The target is an AA1-like domain-containing protein from Botryosphaeriaceae.

Target sequence: MYLPTVLAGFFALSAVAMPLSSLEPRDLKCARPGDCNRLLDFTISTPRGNDGQIKVDFTIWDDNKATNATTTCSASWKAGTDGWPQQYTTCDDDEFEWSFSKFNSATEWHMEAAHGYLDSPNFYVRSFFNGTAVDADFKCETDATGTRECSLKPDRVINLRWYASIA

Starting nanobody, numbered sequentially rather than by an antibody scheme: EVQLVESGGGLVQTGDSLRLSCAASGSIDGIDYMAWFRQAPGKQRELVARVLSDDTAQYADFAKVRFTISRDTAKQTVYLQMSSLRPEDTAVYYCAVRQGFNYYWGQGTQVTVSS

Predicted complex (target, then binder):
């Protein structure tokens, strides 16, 4: 069953509207299309104690000129366990895959991502990206049930830099 | 079409250096970048490094420290300087160019690093 990508149109507009003032010199390593995959609208919720599921939702954008693709990705696992994706798992677009190669907390982790695409009409490439998120990237709120919701600060993206390709 | 000729491969010992060369000829206008790939037995072919038309060099992480890509624009030749070679660098090394919508590949040159 094909799930509709209802948020894809809304997401694409959000990605294009990023203000320049939030792109400090430290983001220069993503200067060219395809140098990075970008995580947008990353949200993670953590239940009080270990009572429930940790849930993560985000969008990956590969601005490579050959593809310029976006997809949504998600996971959930039982709180208090090491149940996060530790091996590549697919996004809604199965040409995108990701994992947490390290998961210290909701706001401190390292992600691996992979994206397969046609670099030219008859040349398929699989490129690999990774990056780190830290507490300073997020804003967090706790609701009345004790559920902690963390999302990226306004106009913040997490960059996953290119480091390898196979073809 | 572009023809590519690699040279400089061979058998070396751990810790040695080698310089690979790749000369491009034919219809060479409009080359987007030139690159080195390598393929070890039983493994997928992987990008080592590429140099863009503005001479920007990009490296896979395994190659960043020990390998240097460069080109001589007048000769349309790309080089891969490999230093501190290790047995895991043993592979066939391929030169490639992207020109518009096409990729062109050389025949490959064998590099073998013995312990």

All structures and binding effects described here are computational predictions, not experimental measurements.

The Y103I mutant is predicted to outperform the starting nanobody in binding. In the binder's CDR3, Tyr103 hydrogen-bonds to target Asp119 and rests against target Phe123. Isoleucine keeps only the Phe123 contact, which suggests that nonpolar packing matters more here than the hydrogen bond. This mutant becomes the baseline.

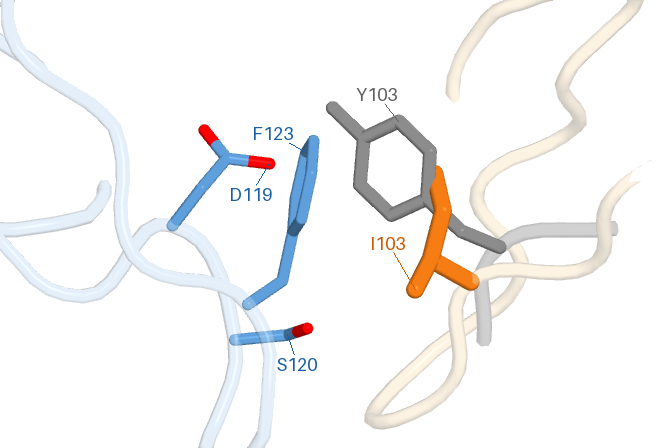
Y103I is shown with target Asp119, Ser120 and Phe123, with the old side chain in gray, the new one in orange and target residues in blue. The close-ups each come from a single predicted structure, whose polar contacts are dashed; some don't hold up in repeat predictions, and the text doesn't count them.

Once Y33I is in the sequence, affinity is expected to be far lower. Tyr33, in the binder's CDR1, hydrogen-bonds to target Asp119, which the shorter, nonpolar isoleucine side chain cannot do. The mutant has no reliably modelled binding orientation, so its contacts are unknown. The baseline stands.

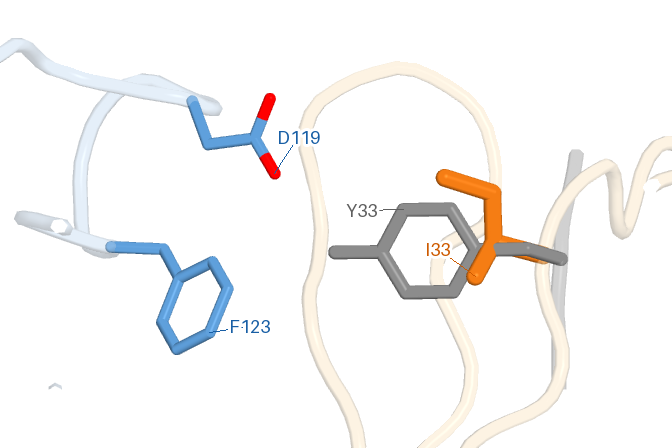
Y33I is shown with target Asp119 and Phe123.

It would seem that Q58W leaves predicted affinity far lower. Gln58, in the binder's CDR2, hydrogen-bonds to target Asp35, whereas tryptophan lies against target Arg32 and the nanobody shifts on the target. The bulky indole may not fit the original arrangement, and glutamine stays.

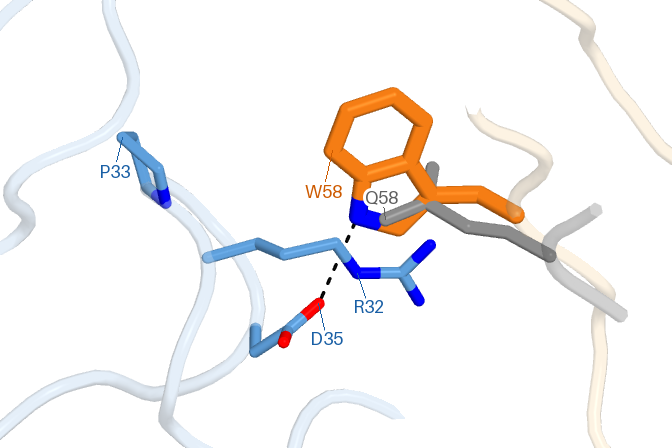
Q58W is shown with target Arg32, Pro33 and Asp35.

Relative to the baseline, Y33K is predicted to bind far worse. Lysine could in principle replace the tyrosine's hydrogen bond with a salt bridge to target Asp119, but no dependable model of the complex emerges. A complementary charge appears insufficient to replace the phenol ring, and the substitution is dropped.

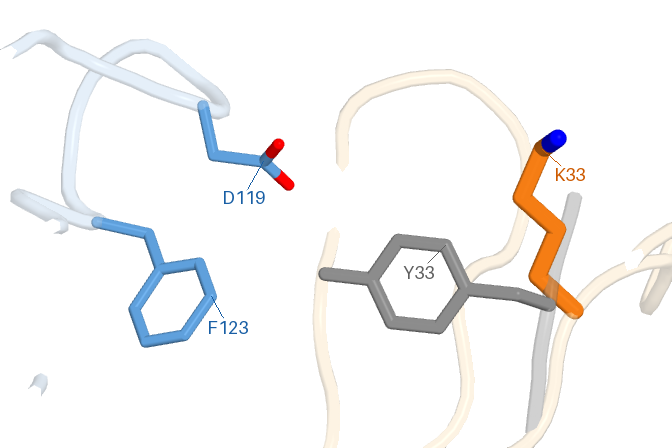
Y33K is overlaid on the baseline's pose, with target Asp119 and Phe123.

For Q58E, the prediction is weakened binding. The binder's hydrogen bond to target Asp35 gives way to a close approach between two carboxylates. Glutamate is nearly the same shape as glutamine, so uncompensated charge repulsion is the likely cause. The baseline keeps Gln58.

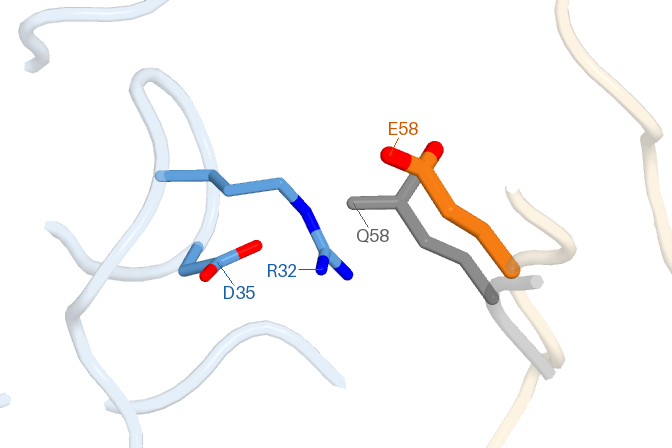
Q58E is shown with target Arg32 and Asp35.

The I103T mutant's computed binding parallels that of the baseline. Threonine, branched like isoleucine, preserves the packing against target Phe123 and adds a hydrogen bond to target Ser120. That bond may only offset the loss of nonpolar surface. The binder retains Ile103.

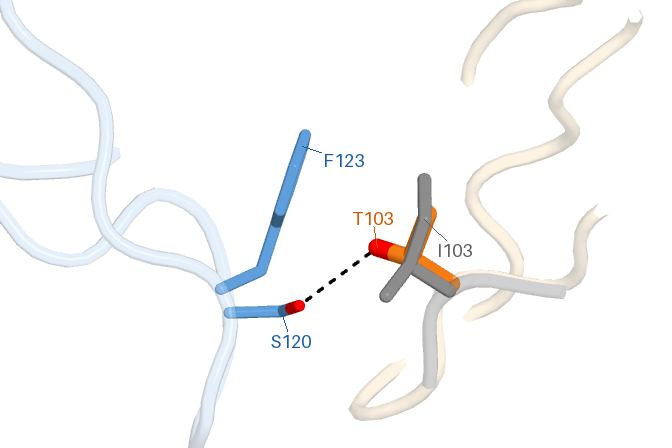
I103T is shown with target Ser120 and Phe123.

With R98N+I103L in the sequence, affinity is expected to be about unchanged. In the binder's CDR3, Arg98 forms a salt bridge with target Asp119, hydrogen-bonds to its backbone and lies against both it and Ser120. Asparagine only grazes these residues, while binder Leu103 maintains the contact with target Phe123. The contacts do not explain why losing so much costs so little, and neither substitution is kept.

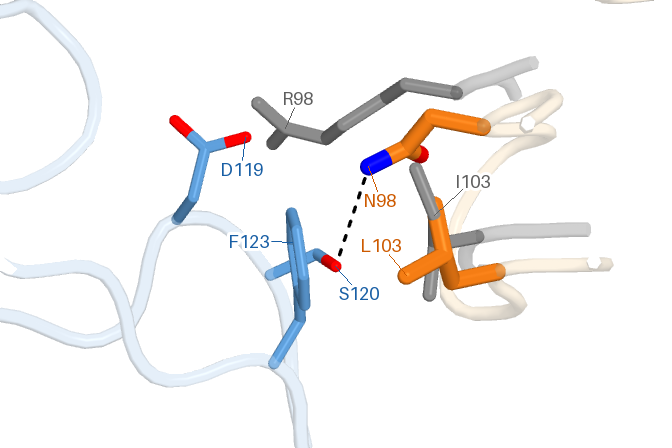
R98N+I103L is shown with target Asp119, Ser120 and Phe123.

Y33D+A57G appears to leave predicted affinity lower. Binder Asp33 makes no stable contact in place of the tyrosine's bond to target Asp119, and binder Arg98 loses its packing against Asp119 and its bond to that residue's backbone. In CDR2, Ala57 has no stable contact and its glycine replacement only brushes target Arg32. An acid near Asp119 is a plausible cause, although the two substitutions are not separated. Both are discarded.

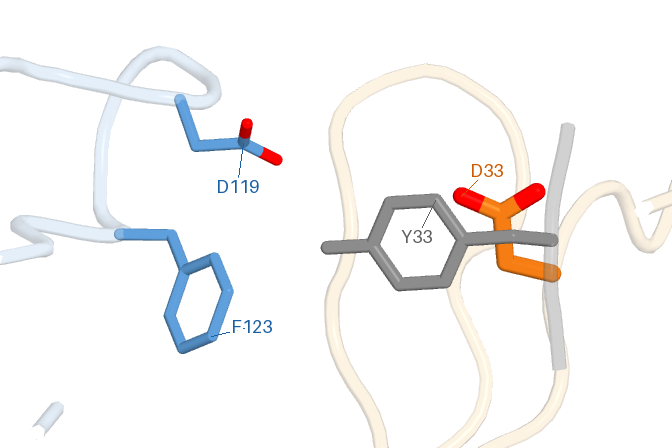
Y33D is shown with target Asp119 and Phe123.

Relative to the baseline, R98K is predicted to bind better. Lysine keeps the salt bridge to target Asp119 and the hydrogen bond to its backbone, though this model lacks arginine's packing against Asp119 and Ser120. A compact ammonium group may suit this acidic site better than a broad guanidinium. The baseline now carries R98K+Y103I.

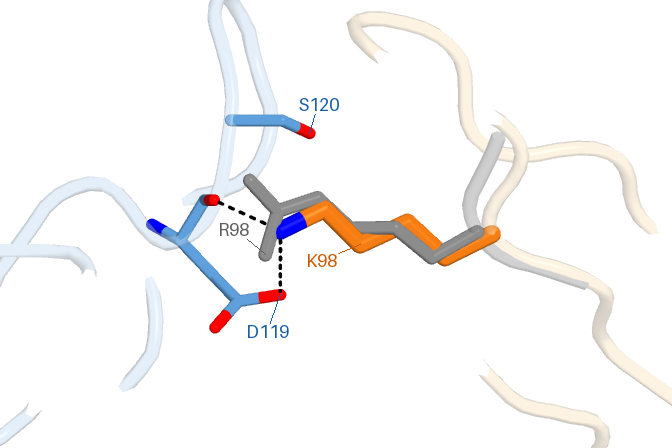
R98K is shown with target Asp119 and Ser120.

For N102W, the computed result is weakened binding. Asn102, in the binder's CDR3, has no persistent target contact, while tryptophan lies against target Pro121 and Asn122. Binder Phe37 also meets target Phe123, and binder Phe101 and Ile103 gain backbone hydrogen bonds to target Ser120 and Asn122, respectively. These added contacts do not account for the decline. The baseline is unchanged.

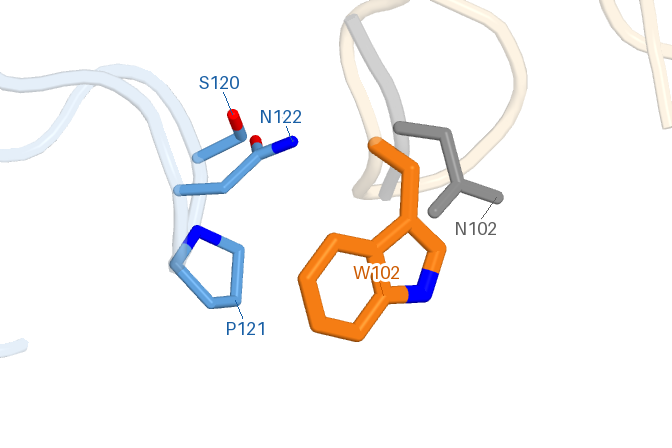
N102W is shown with target Ser120, Pro121 and Asn122.

The L52K mutant underperforms the baseline in modelled binding. Leu52, in the binder's CDR2, makes only glancing contact with target Arg32, whereas lysine forms a salt bridge with target Asp35. The nanobody shifts, and its Phe37 and Gln58 gain packing against target Phe123 and Trp162, respectively. The shift, or a positive charge near Arg32, may outweigh these gains. Lysine is not adopted.

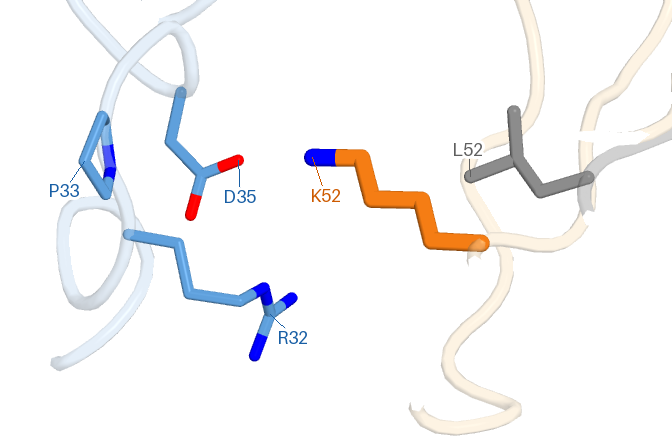
L52K is shown with target Arg32, Pro33 and Asp35.

Once Y33H+Y59L is introduced, affinity is expected to be far lower. Binder His33 loses the tyrosine's hydrogen bond to target Asp119 and finds no stable alternative. At CDR2 position 59, tyrosine and leucine both just skim target Trp162. The contacts point to histidine's shorter reach, but the pairing leaves this unproven. Neither substitution is carried forward.

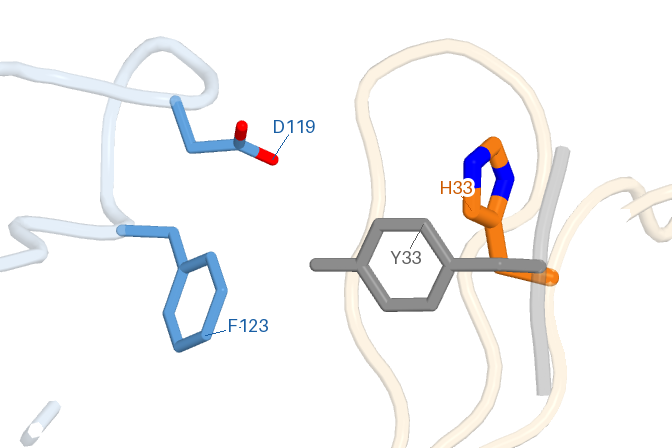
Y33H is shown with target Asp119 and Phe123.

It would seem that F101I leaves predicted affinity about where it was. In the binder's CDR3, Phe101 rests on target Pro121. Ile101 instead makes a backbone hydrogen bond to target Ser120, and binder Asp54 gains a salt bridge with target Arg32. The ring appears replaceable, but the baseline stays as it is.

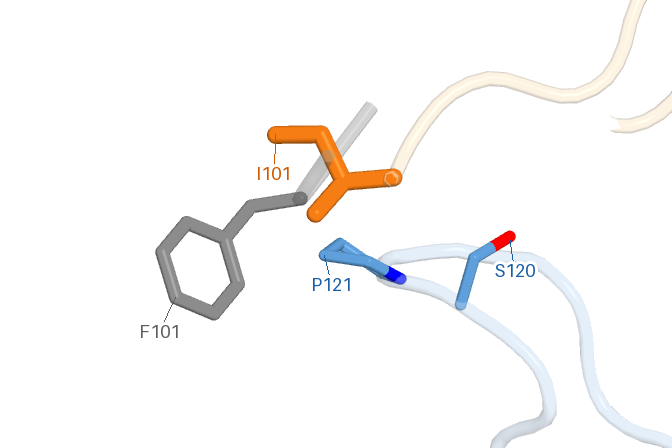
F101I is shown with target Ser120 and Pro121.

Relative to the baseline that now includes Lys98, Y33I is predicted to bind far worse. The hydroxyl that bonds to target Asp119 is removed, and again the mutant cannot be placed on the target with confidence. The preference for tyrosine thus holds with either arginine or lysine at binder position 98, and Tyr33 remains.

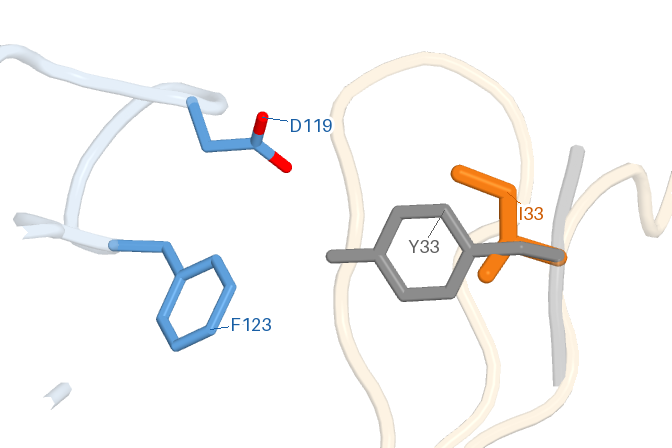
Y33I is overlaid on the baseline's pose, with target Asp119 and Phe123.

For L52F+F101G, the prediction is improved binding. Binder Phe52 packs against target Arg32, which leucine hardly reaches, possibly because an aromatic face suits the guanidinium group. Binder Gly101 gives up the ring's packing on target Pro121 and only brushes it and Ser120. Elsewhere, binder Asp54 gains a salt bridge and Thr56 a hydrogen bond to target Arg32, and framework Phe37 meets target Phe123. Neither substitution can be credited alone, and both enter the baseline.

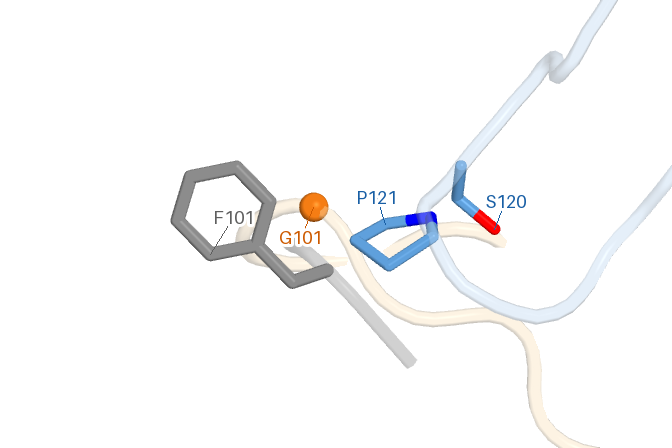
F101G is shown with target Ser120 and Pro121.

The Y59L+G101S mutant's predicted binding roughly matches the baseline's. Binder position 59 stays in marginal contact with target Trp162, while serine restores packing against target Pro121. Both positions appear tolerant, which supports Y33H as the main cause of the loss with Y33H+Y59L. The pair is not retained.

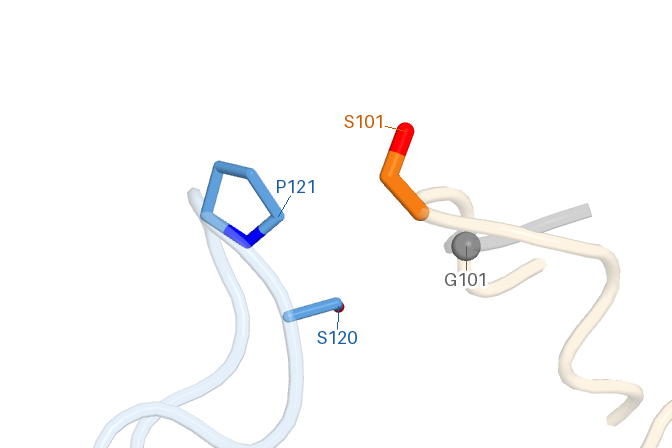
G101S is shown with target Ser120 and Pro121.

With Q58D in the sequence, affinity is expected to be about unchanged. Aspartate keeps glutamine's packing against target Trp162 and trades the hydrogen bond to target Asp35 for a like-charge approach, but it also forms a salt bridge with target Arg32. That bridge, absent with Q58E, may compensate. The binder also loses three contacts: Tyr33 with target Asp119, Phe37 with target Phe123 and Asp54 with target Arg32. Tolerance of the first loss suggests that Tyr33 supplies more than its hydrogen bond. Gln58 stays.

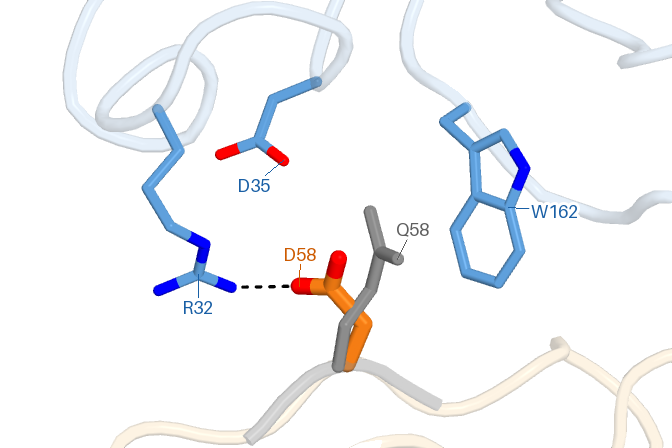
Q58D is shown with target Arg32, Asp35 and Trp162.

The best design overall carries L52F+R98K+F101G+Y103I. It is predicted to bind far better than the starting nanobody, and its interface is modelled with confidence.

Final sequence: EVQLVESGGGLVQTGDSLRLSCAASGSIDGIDYMAWFRQAPGKQRELVARVFSDDTAQYADFAKVRFTISRDTAKQTVYLQMSSLRPEDTAVYYCAVKQGGNIYWGQGTQVTVSS

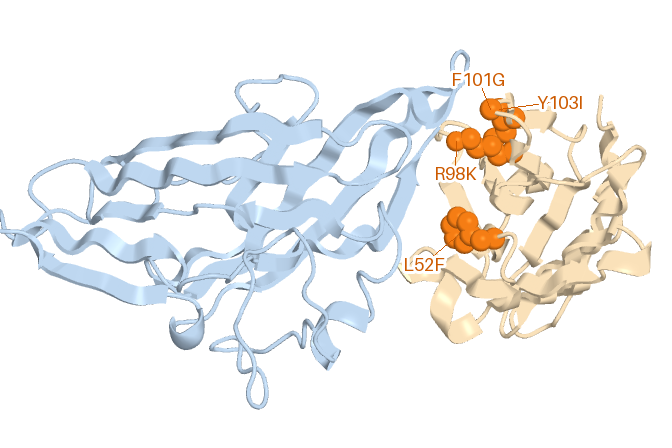
The final complex is shown with the target in pale blue, the binder in pale orange and the side chains that differ from the start as orange spheres.

The predictions favor a binder that meets target Asp119 with tyrosine at position 33 and lysine at 98. Target Phe123 is best served by a modest, branched side chain at binder position 103, such as isoleucine, alongside framework Phe37 and Trp105. Around target Arg32 and Asp35, the favored CDR2 has Asp54, Thr56, neutral Gln58 and aromatic Phe52, the last tested only together with Gly101. Position 101 does not appear to need a large side chain.

The modelled interface also rests on framework residues that are never varied. Binder Arg45, Leu47 and Asp61 pair backbone to backbone with target Ala167, Ser165 and Tyr163, respectively. Leu47 also packs against target Trp162, and Asp61 forms a salt bridge with target Arg161.

The predictions disfavor replacing binder Tyr33 above all, and also placing tryptophan or glutamate at 58, lysine at 52 or tryptophan at 102. The last two show that added contacts alone do not ensure better predicted binding.